Designing an antibody against a bacterial glutaredoxin family protein

The target is a bacterial glutaredoxin family protein: MPDAVIVYSQEGCPPCGAVKEYLTRRGVPFVVKDIGRDVSARNEFLRKGFRGTPVVLVGDEAIVGFDRARIDRALLRQPRGEQAKTPVDIVW

The starting antibody Fv, numbered sequentially along each chain, is: VH: QVQLQQSAAELARPGASVKMSCKASGYTFADSGFHWVKQRPGQGLEWIGYINPELGIIEYNQNFKDKTTLTADKSSSTAYMQLNSLTSEDSAVYYCARDNGDVILAYWGQGTLVTVSA VL: DIVLTQSPASLAVSLGQRATISCRASESLDSGSDKYLNWFQQTPGQPPKLLIYGASKLQSGVPARFSGSGSGTDFSLNIHPMEEDDTAMYFCQQAKIAPLTFGGGTKLEIK

In silico complex, binder last:
Amino acid sequence: MPDAVIVYSQEGCPPCGAVKEYLTRRGVPFVVKDIGRDVSARNEFLRKGFRGTPVVLVGDEAIVGFDRARIDRALLRQPRGEQAKTPVDIVW
Amino acid sequence: QVQLQQSAAELARPGASVKMSCKASGYTFADSGFHWVKQRPGQGLEWIGYINPELGIIEYNQNFKDKTTLTADKSSSTAYMQLNSLTSEDSAVYYCARDNGDVILAYWGQGTLVTVSA
Amino acid sequence: DIVLTQSPASLAVSLGQRATISCRASESLDSGSDKYLNWFQQTPGQPPKLLIYGASKLQSGVPARFSGSGSGTDFSLNIHPMEEDDTAMYFCQQAKIAPLTFGGGTKLEIK
Repeated sequence: MPDAVIVYSQEGCPPCGAVKEYLTRRGVPFVVKDIGRDVSARNEFLRKGFRGTPVVLVGDEAIVGFDRARIDRALLRQPRGEQAKTPVDIVW
Repeated sequence: QVQLQQSAAELARPGASVKMSCKASGYTFADSGFHWVKQRPGQGLEWIGYINPELGIIEYNQNFKDKTTLTADKSSSTAYMQLNSLTSEDSAVYYCARDNGDVILAYWGQGTLVTVSA
Repeated sequence: DIVLTQSPASLAVSLGQRATISCRASESLDSGSDKYLNWFQQTPGQPPKLLIYGASKLQSGVPARFSGSGSGTDFSLNIHPMEEDDTAMYFCQQAKIAPLTFGGGTKLEIK
């Protein structure tokens, strides 16, 4: 099964909102990890060496900031666990 | 060896504001933030909020969001808390505290006593 | 908000005996293998002092007669043998998610 897309986020972070909105528009399921409120998320974030939000994890790839091109490329490499592959997915 | 030095006790009138400080010294984790905790006489502990200027985090307990303003100065390792619109309910000792890596609230300041005389 | 309920509210223990303080959380304090429950000691006029973190891990400089246990929603602080210096208030505290919260405290004294 493919790993969920993870968005490390915090309040008062406009690019965090932009990432979440973009993934939503694309119909990409994702999990938000709030590093302000969630202590375990913050500890995980720091242990991974991250120092600013957003960070988008797609599989093993960490994408710092709202870098749409890198997010798009990472999504194309990630298998979709619940969907049968359609010609649309393959054309990507 | 880790030390948190808080500013002196405050005596204030209702409706005023006070601003207190917490200065960290010694060998601490530079990217840890500052917590603030309230303790009224003979009562328990209430977490007020957390500020981490390295990560750009300011997180408030909802009960204190309109009462308090948290700021920090990275270069001096000092955090500040301002209490606004003081009432007798604000009379308490206010502690600052810091984490040690993933050990939360590991180090505490000596507290700042705020007395609001009606 | 996660509510922490301590029991008993007060406890008297003879020197050399065992003191046990319970803390129940309104929701699990586990996250993976980590347990986000701390124990603090406070004497009058002093700030709280961290004793136990991660439910069971002893803070540096804290005597080994202090120990912690539990997981999920149920946690205990154990003091054995009880010594005169252990007369204090004890608080559990959840460190999982904001707002961070404390138990109501347990007053421990020598019988």

All structures and outcomes here are computed predictions, not measurements.

With heavy-chain E54R, L55E and D102R, predicted affinity falls steeply. No reliable binding pose emerges. Heavy-chain Leu55 originally lies against target Arg42, Leu46 and Arg51, while heavy-chain Asp102 forms a salt bridge with target Arg47. Burying a charge at the first site and pairing like charges at the second may both hurt. The starting design remains the current lead.

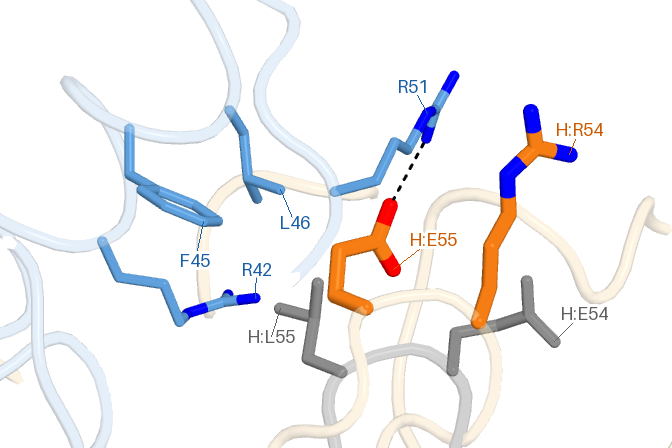
Heavy-chain L55E and E54R near target Arg42, Leu46 and Arg51, with old side chains gray, new ones orange and target residues blue. In every panel, a dashed line is a polar contact in that particular model; the text counts only contacts that most of the models share.

My read on light-chain S31T and D34E is a large loss in predicted affinity. Light-chain Ser31 had hydrogen-bonded to target Ser40, and light-chain Asp34 had grazed target Arg47. Both substitutions are conservative, yet the model cannot place the variant confidently, and the contacts do not say why.

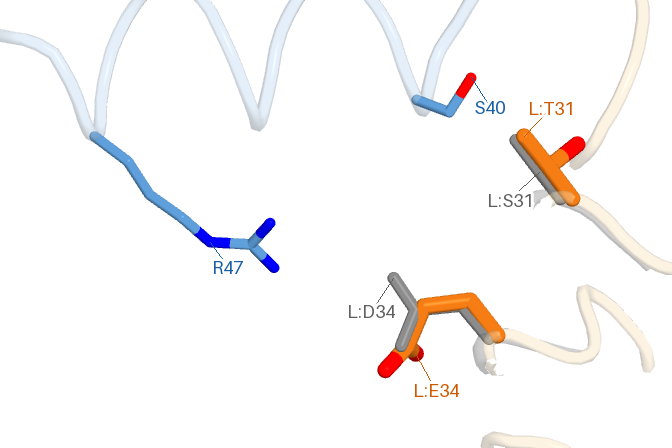
Light-chain S31T and D34E, overlaid on the earlier pose, near target Ser40 and Arg47.

Per the model, heavy-chain D31K and D102I with light-chain A98Y probably lower affinity sharply. The pose becomes uncertain. Lysine brings positive charge near target Arg51, isoleucine cannot pair with target Arg47, and tyrosine adds bulk where the light-chain backbone bonds to target Arg37. Any of these could contribute.

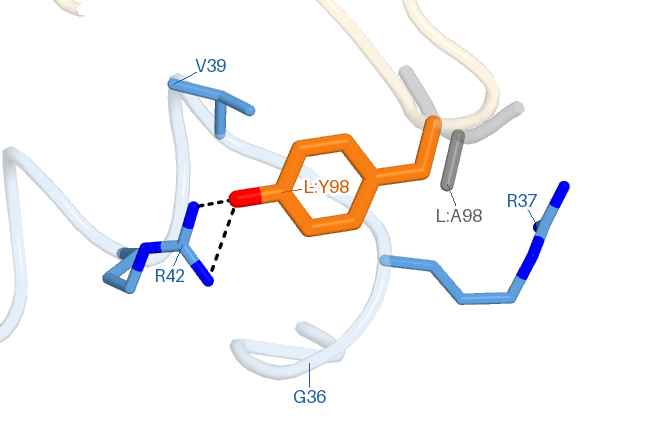
Light-chain A98Y beside target Gly36, Arg37, Val39 and Arg42.

The next round, heavy-chain N52Y, E59I and V103I, raises predicted affinity. Heavy-chain Tyr52 rests against target Arg42, where asparagine made no lasting contact; an aromatic ring suits arginine's long, flat-ended side chain. Heavy-chain Ile59 gives up the salt bridge to target Arg37 but still packs there and on Gly36, while heavy-chain Ile103 has no stable contact. Heavy-chain Asp99 also gains a salt bridge to target Arg42. Credit cannot be divided, and all three substitutions enter the current lead.

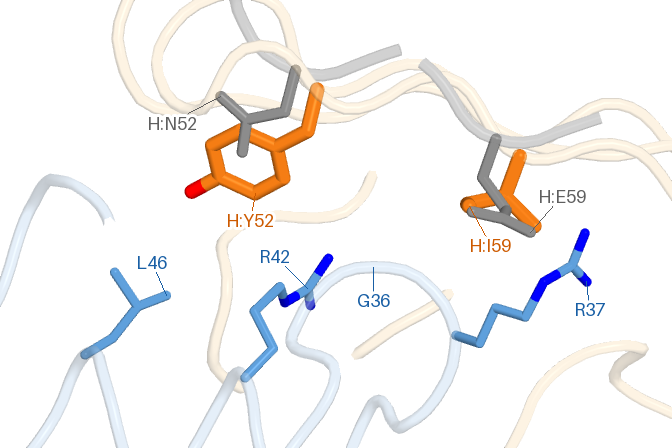
Heavy-chain E59I and N52Y with target Gly36, Arg37, Arg42 and Leu46.

For the variant with heavy-chain Y50Q and L55M and light-chain A95V, predicted affinity drops far below the current lead's. No dependable pose remains. Heavy-chain Tyr50 had hydrogen-bonded to the backbone of target Gly36, and the shorter glutamine may not reach it. Methionine and valine keep their sites nonpolar but change their shape, which could also matter.

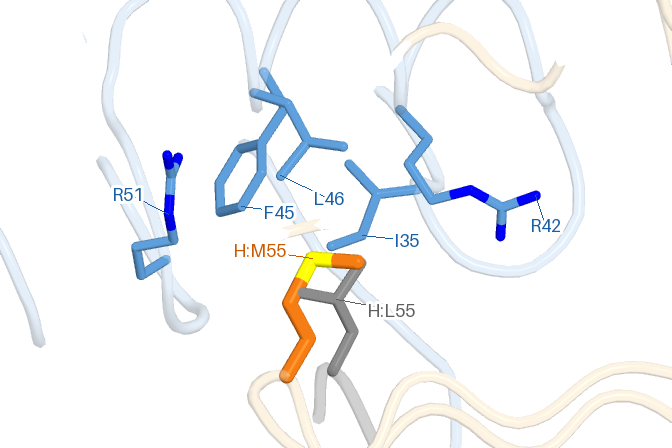
Heavy-chain L55M among target Ile35, Arg42, Phe45, Leu46 and Arg51.

With heavy-chain G101E and light-chain Y36P and K96S, modelled affinity falls. Proline loses the tyrosine's packing on target Ser40. Light-chain Ser96 keeps the backbone hydrogen bond to target Val39 but not to Ser40, and heavy-chain Glu101 only brushes target Asn43. Heavy-chain Tyr52 also leaves target Arg42, suggesting that the disturbance spreads across the interface.

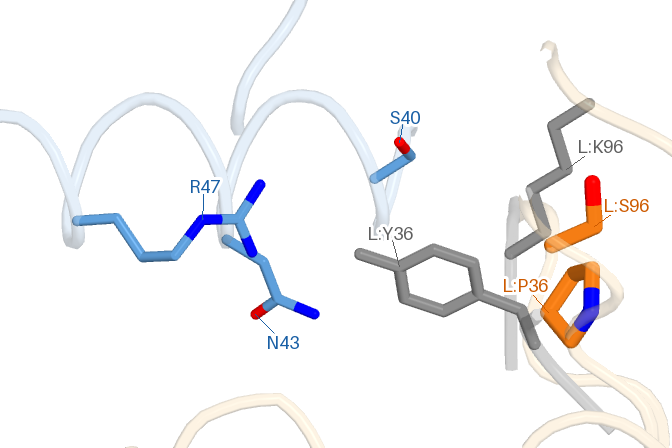
Light-chain K96S and Y36P near target Ser40, Asn43 and Arg47.

I read light-chain S31Q and Y36L as a large predicted loss. Both positions face target Ser40, the serine lightly and the tyrosine more closely. Reshaping them together may spoil the fit, but without a trustworthy pose the cause stays open.

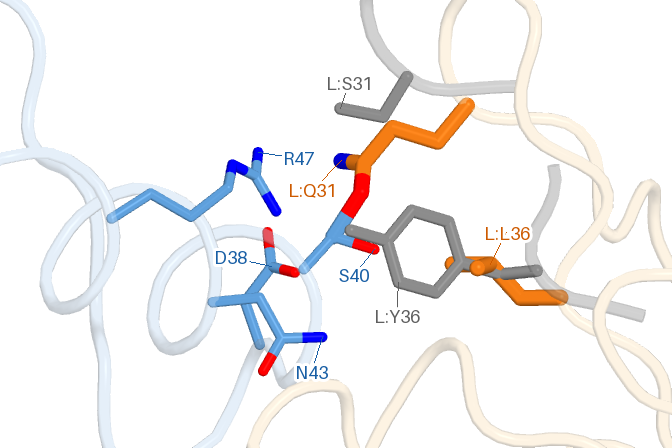
Light-chain S31Q and Y36L near target Asp38, Ser40, Asn43 and Arg47.

According to the model, heavy-chain Y52D and I59E probably lower affinity. Heavy-chain Asp52 trades ring packing for a salt bridge with target Arg42. Heavy-chain Glu59 still lies against target Gly36 and Arg37 but does not recover its original salt bridge. Charged groups pay a price for shedding water, so nonpolar packing may serve this patch better, even beside arginines.

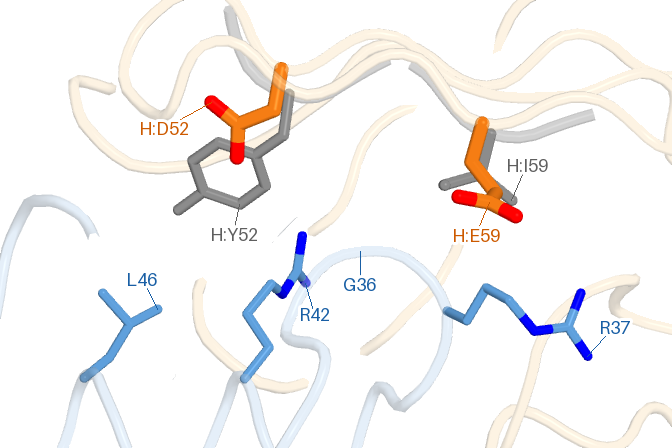
Heavy-chain I59E and Y52D with target Gly36, Arg37, Arg42 and Leu46.

Heavy-chain Y50T and G101I send predicted affinity far down. The model finds no convincing pose. Threonine is probably too short to reproduce the tyrosine's bond to target Gly36, and isoleucine adds bulk where glycine sat close to target Arg42 and Asn43.

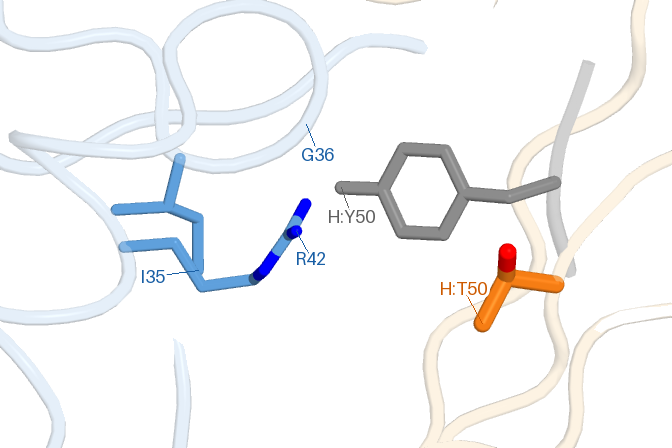
Heavy-chain Y50T near target Ile35, Gly36 and Arg42.

For the light-chain S31Q, D34Y and K96Y variant, computed affinity is much lower than the current lead's. Its placement is unreliable. The change at light-chain Asp34 removes a salt bridge that the current lead makes with target Arg47. The ring replacing light-chain Lys96 may also disturb backbone bonding to target Val39 and Ser40.

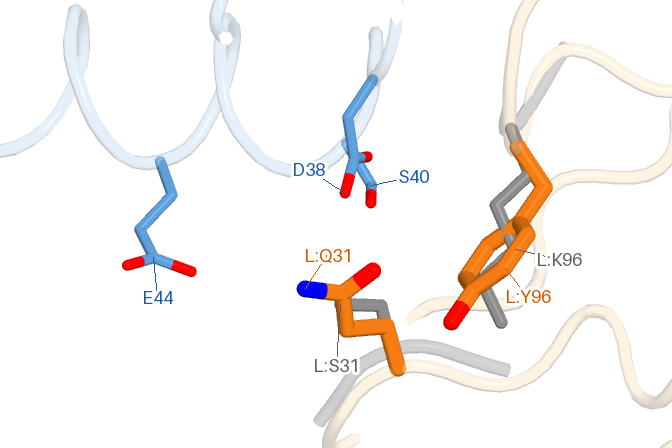
Light-chain K96Y and S31Q, overlaid on the earlier pose, near target Asp38, Ser40 and Glu44.

With light-chain Y36K, A95G and I97P, predicted affinity falls heavily. No clear pose survives. Lysine replaces the ring on target Ser40, while glycine and proline alter backbone flexibility on either side of light-chain Lys96. Those flanking positions touch the target only lightly, but they may shape the loop for its backbone hydrogen bonds.

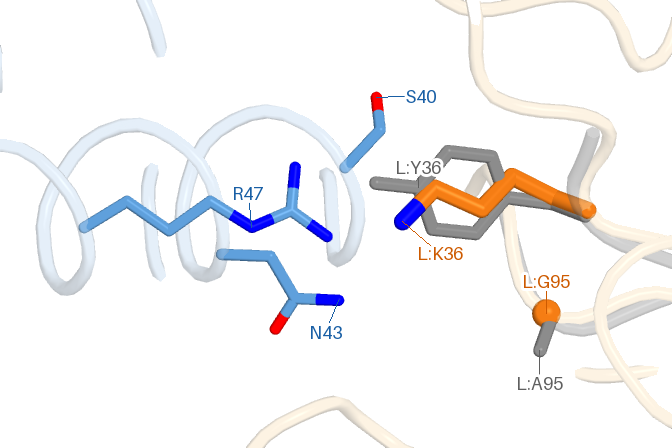
Light-chain Y36K and A95G, overlaid on the earlier pose, near target Ser40, Asn43 and Arg47.

My reading of heavy-chain Y50E with light-chain K96W and I97D is a large drop in expected affinity. The pose is again unresolved. Glutamate is a poor partner for a backbone carbonyl such as that of target Gly36, aspartate brings negative charge near target Asp38, and tryptophan may crowd the loop beside target Val39.

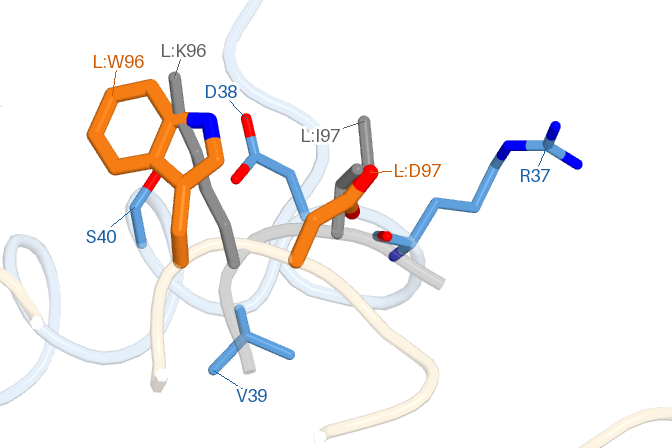
Light-chain K96W and I97D beside target Arg37, Asp38, Val39 and Ser40.

Per the model, heavy-chain D102E with light-chain A95R probably lowers affinity greatly. Heavy-chain Glu102 skims target Val39, Arg42 and Asn43 without reaching Arg47. Light-chain Arg95 makes only glancing contacts, and the salt bridge from heavy-chain Asp99 to target Arg42 disappears. A large, charged residue replacing alanine may be displacing the neighboring heavy-chain loop.

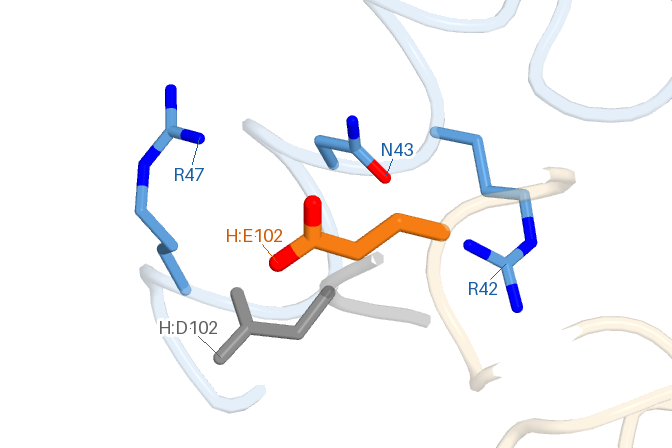
Heavy-chain D102E with target Arg42, Asn43 and Arg47.

Light-chain K96Y and A98H bring a steep decline in predicted affinity. Histidine adds hydrogen bonds to target Gly36 and Arg37, but light-chain Tyr96 loses the backbone bond to target Ser40. Heavy-chain Leu55 and Ile59 also lose packing on target Arg42 and Arg37, respectively. New hydrogen bonds apparently need not make up for a poorer fit elsewhere.

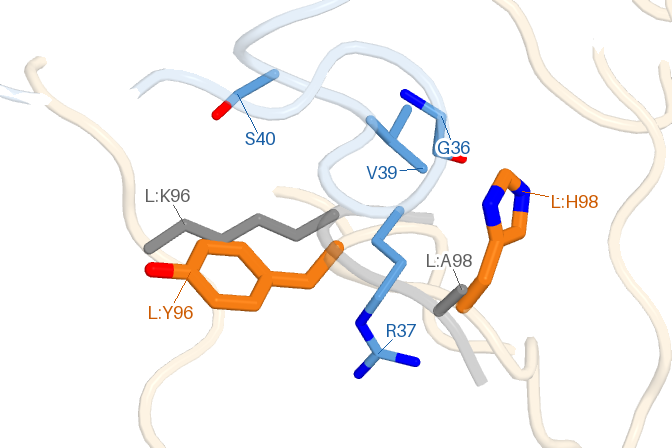
Light-chain A98H and K96Y with target Gly36, Arg37, Val39 and Ser40.

For the variant with heavy-chain D102E and light-chain Y36N, predicted affinity rises above the current lead's. In that lead, heavy-chain Asp102 only grazes target Asn43 and Arg47; the longer glutamate packs against Asn43 and forms a salt bridge with Arg47. Light-chain Asn36 retains just a light touch on target Ser40, so the ring seems dispensable there. The same glutamate accompanied a large predicted loss alongside light-chain A95R, which suggests that its value depends on its neighbors. Both substitutions join the current lead.

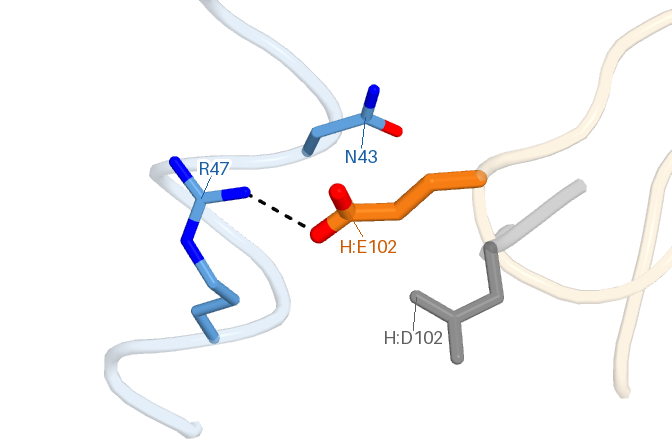
Heavy-chain D102E with target Asn43 and Arg47.

With heavy-chain I104T and L105A and light-chain A98M, predicted affinity rises. Light-chain Met98 keeps the packing and backbone pairing with target Arg37 and restores a further hydrogen bond to it through the binder's backbone. Flexible methionine may fit where the rings tried earlier did not. Heavy-chain Thr104 loosens contact with target Val39, and position 105 has no stable contact before or after. Heavy-chain Tyr50 now packs on and hydrogen-bonds to target Arg42, while heavy-chain Asp99 loses its salt bridge there. The three substitutions are carried forward together, none tested alone.

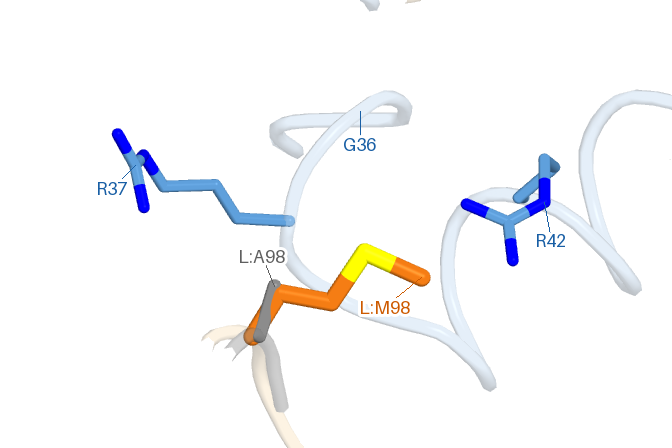
Light-chain A98M beside target Gly36, Arg37 and Arg42.

I read heavy-chain L55V with light-chain S31R as a loss in predicted affinity. Light-chain Arg31 gains a salt bridge with target Asp38, but the pose shifts. The shorter valine keeps target Leu46 and Arg51 while losing Arg42, and the heavy-chain backbone bonds to target Gln10 vanish. Heavy-chain Tyr52 also leaves target Arg42. These losses seem to outweigh the new charge pair, and the current lead stands.

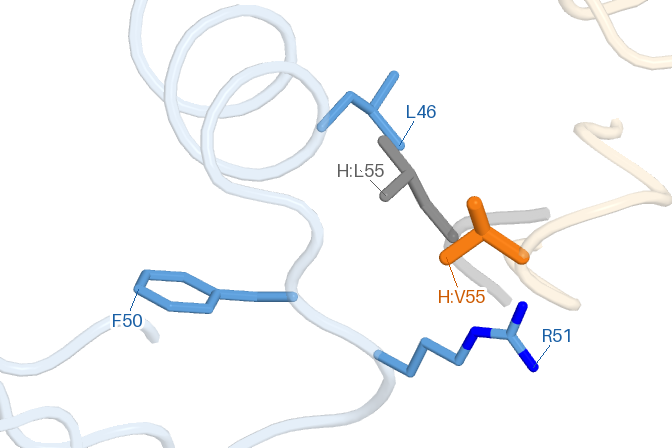
Heavy-chain L55V near target Leu46, Phe50 and Arg51, with the old binder overlaid on the new pose.

The best design overall carries heavy-chain N52Y, E59I, D102E, V103I, I104T and L105A, plus light-chain Y36N and A98M. Its interface is confidently modelled, and its predicted affinity is far above the starting design's.

Its sequence is: VH: QVQLQQSAAELARPGASVKMSCKASGYTFADSGFHWVKQRPGQGLEWIGYIYPELGIIIYNQNFKDKTTLTADKSSSTAYMQLNSLTSEDSAVYYCARDNGEITAAYWGQGTLVTVSA VL: DIVLTQSPASLAVSLGQRATISCRASESLDSGSDKNLNWFQQTPGQPPKLLIYGASKLQSGVPARFSGSGSGTDFSLNIHPMEEDDTAMYFCQQAKIMPLTFGGGTKLEIK

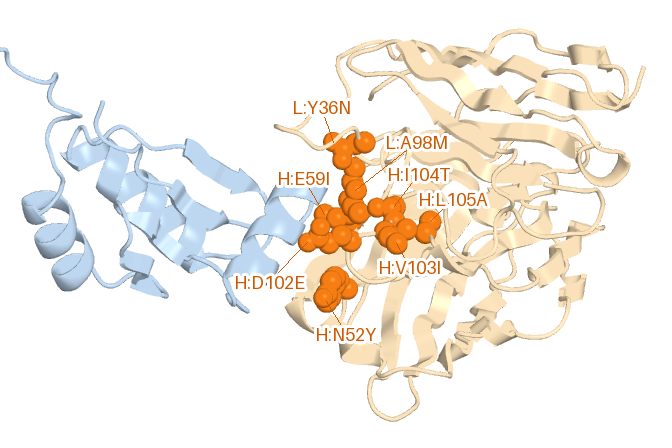
The final complex, with the target pale blue, the binder pale orange and side chains that differ from the start as orange spheres.

The predictions favor covering target Arg42 and Leu46 with aromatic and nonpolar side chains: tyrosines at heavy-chain 50 and 52 and leucine at 55. Isoleucines at heavy-chain 57 and 59 cover the target's Ile35 to Arg37 loop, and the heavy-chain backbone at 55 and 56 bonds to target Gln10. An acid suits heavy-chain 102, preferably a glutamate positioned to reach target Arg47. Light-chain Lys96, Ile97 and Met98 supply backbone bonds to target Val39 and Arg37 and packing on Arg37, while light-chain Asp34 hydrogen-bonds to target Ser40.

Because every round combines substitutions, the cautions are inferences. The predictions disfavor replacing heavy-chain Tyr50 or Leu55, removing the acid at heavy-chain 102, changing light-chain Ala95, and putting rings at light-chain 96 or 98. They also discourage trading good packing for an extra salt bridge, however inviting this target's arginines look.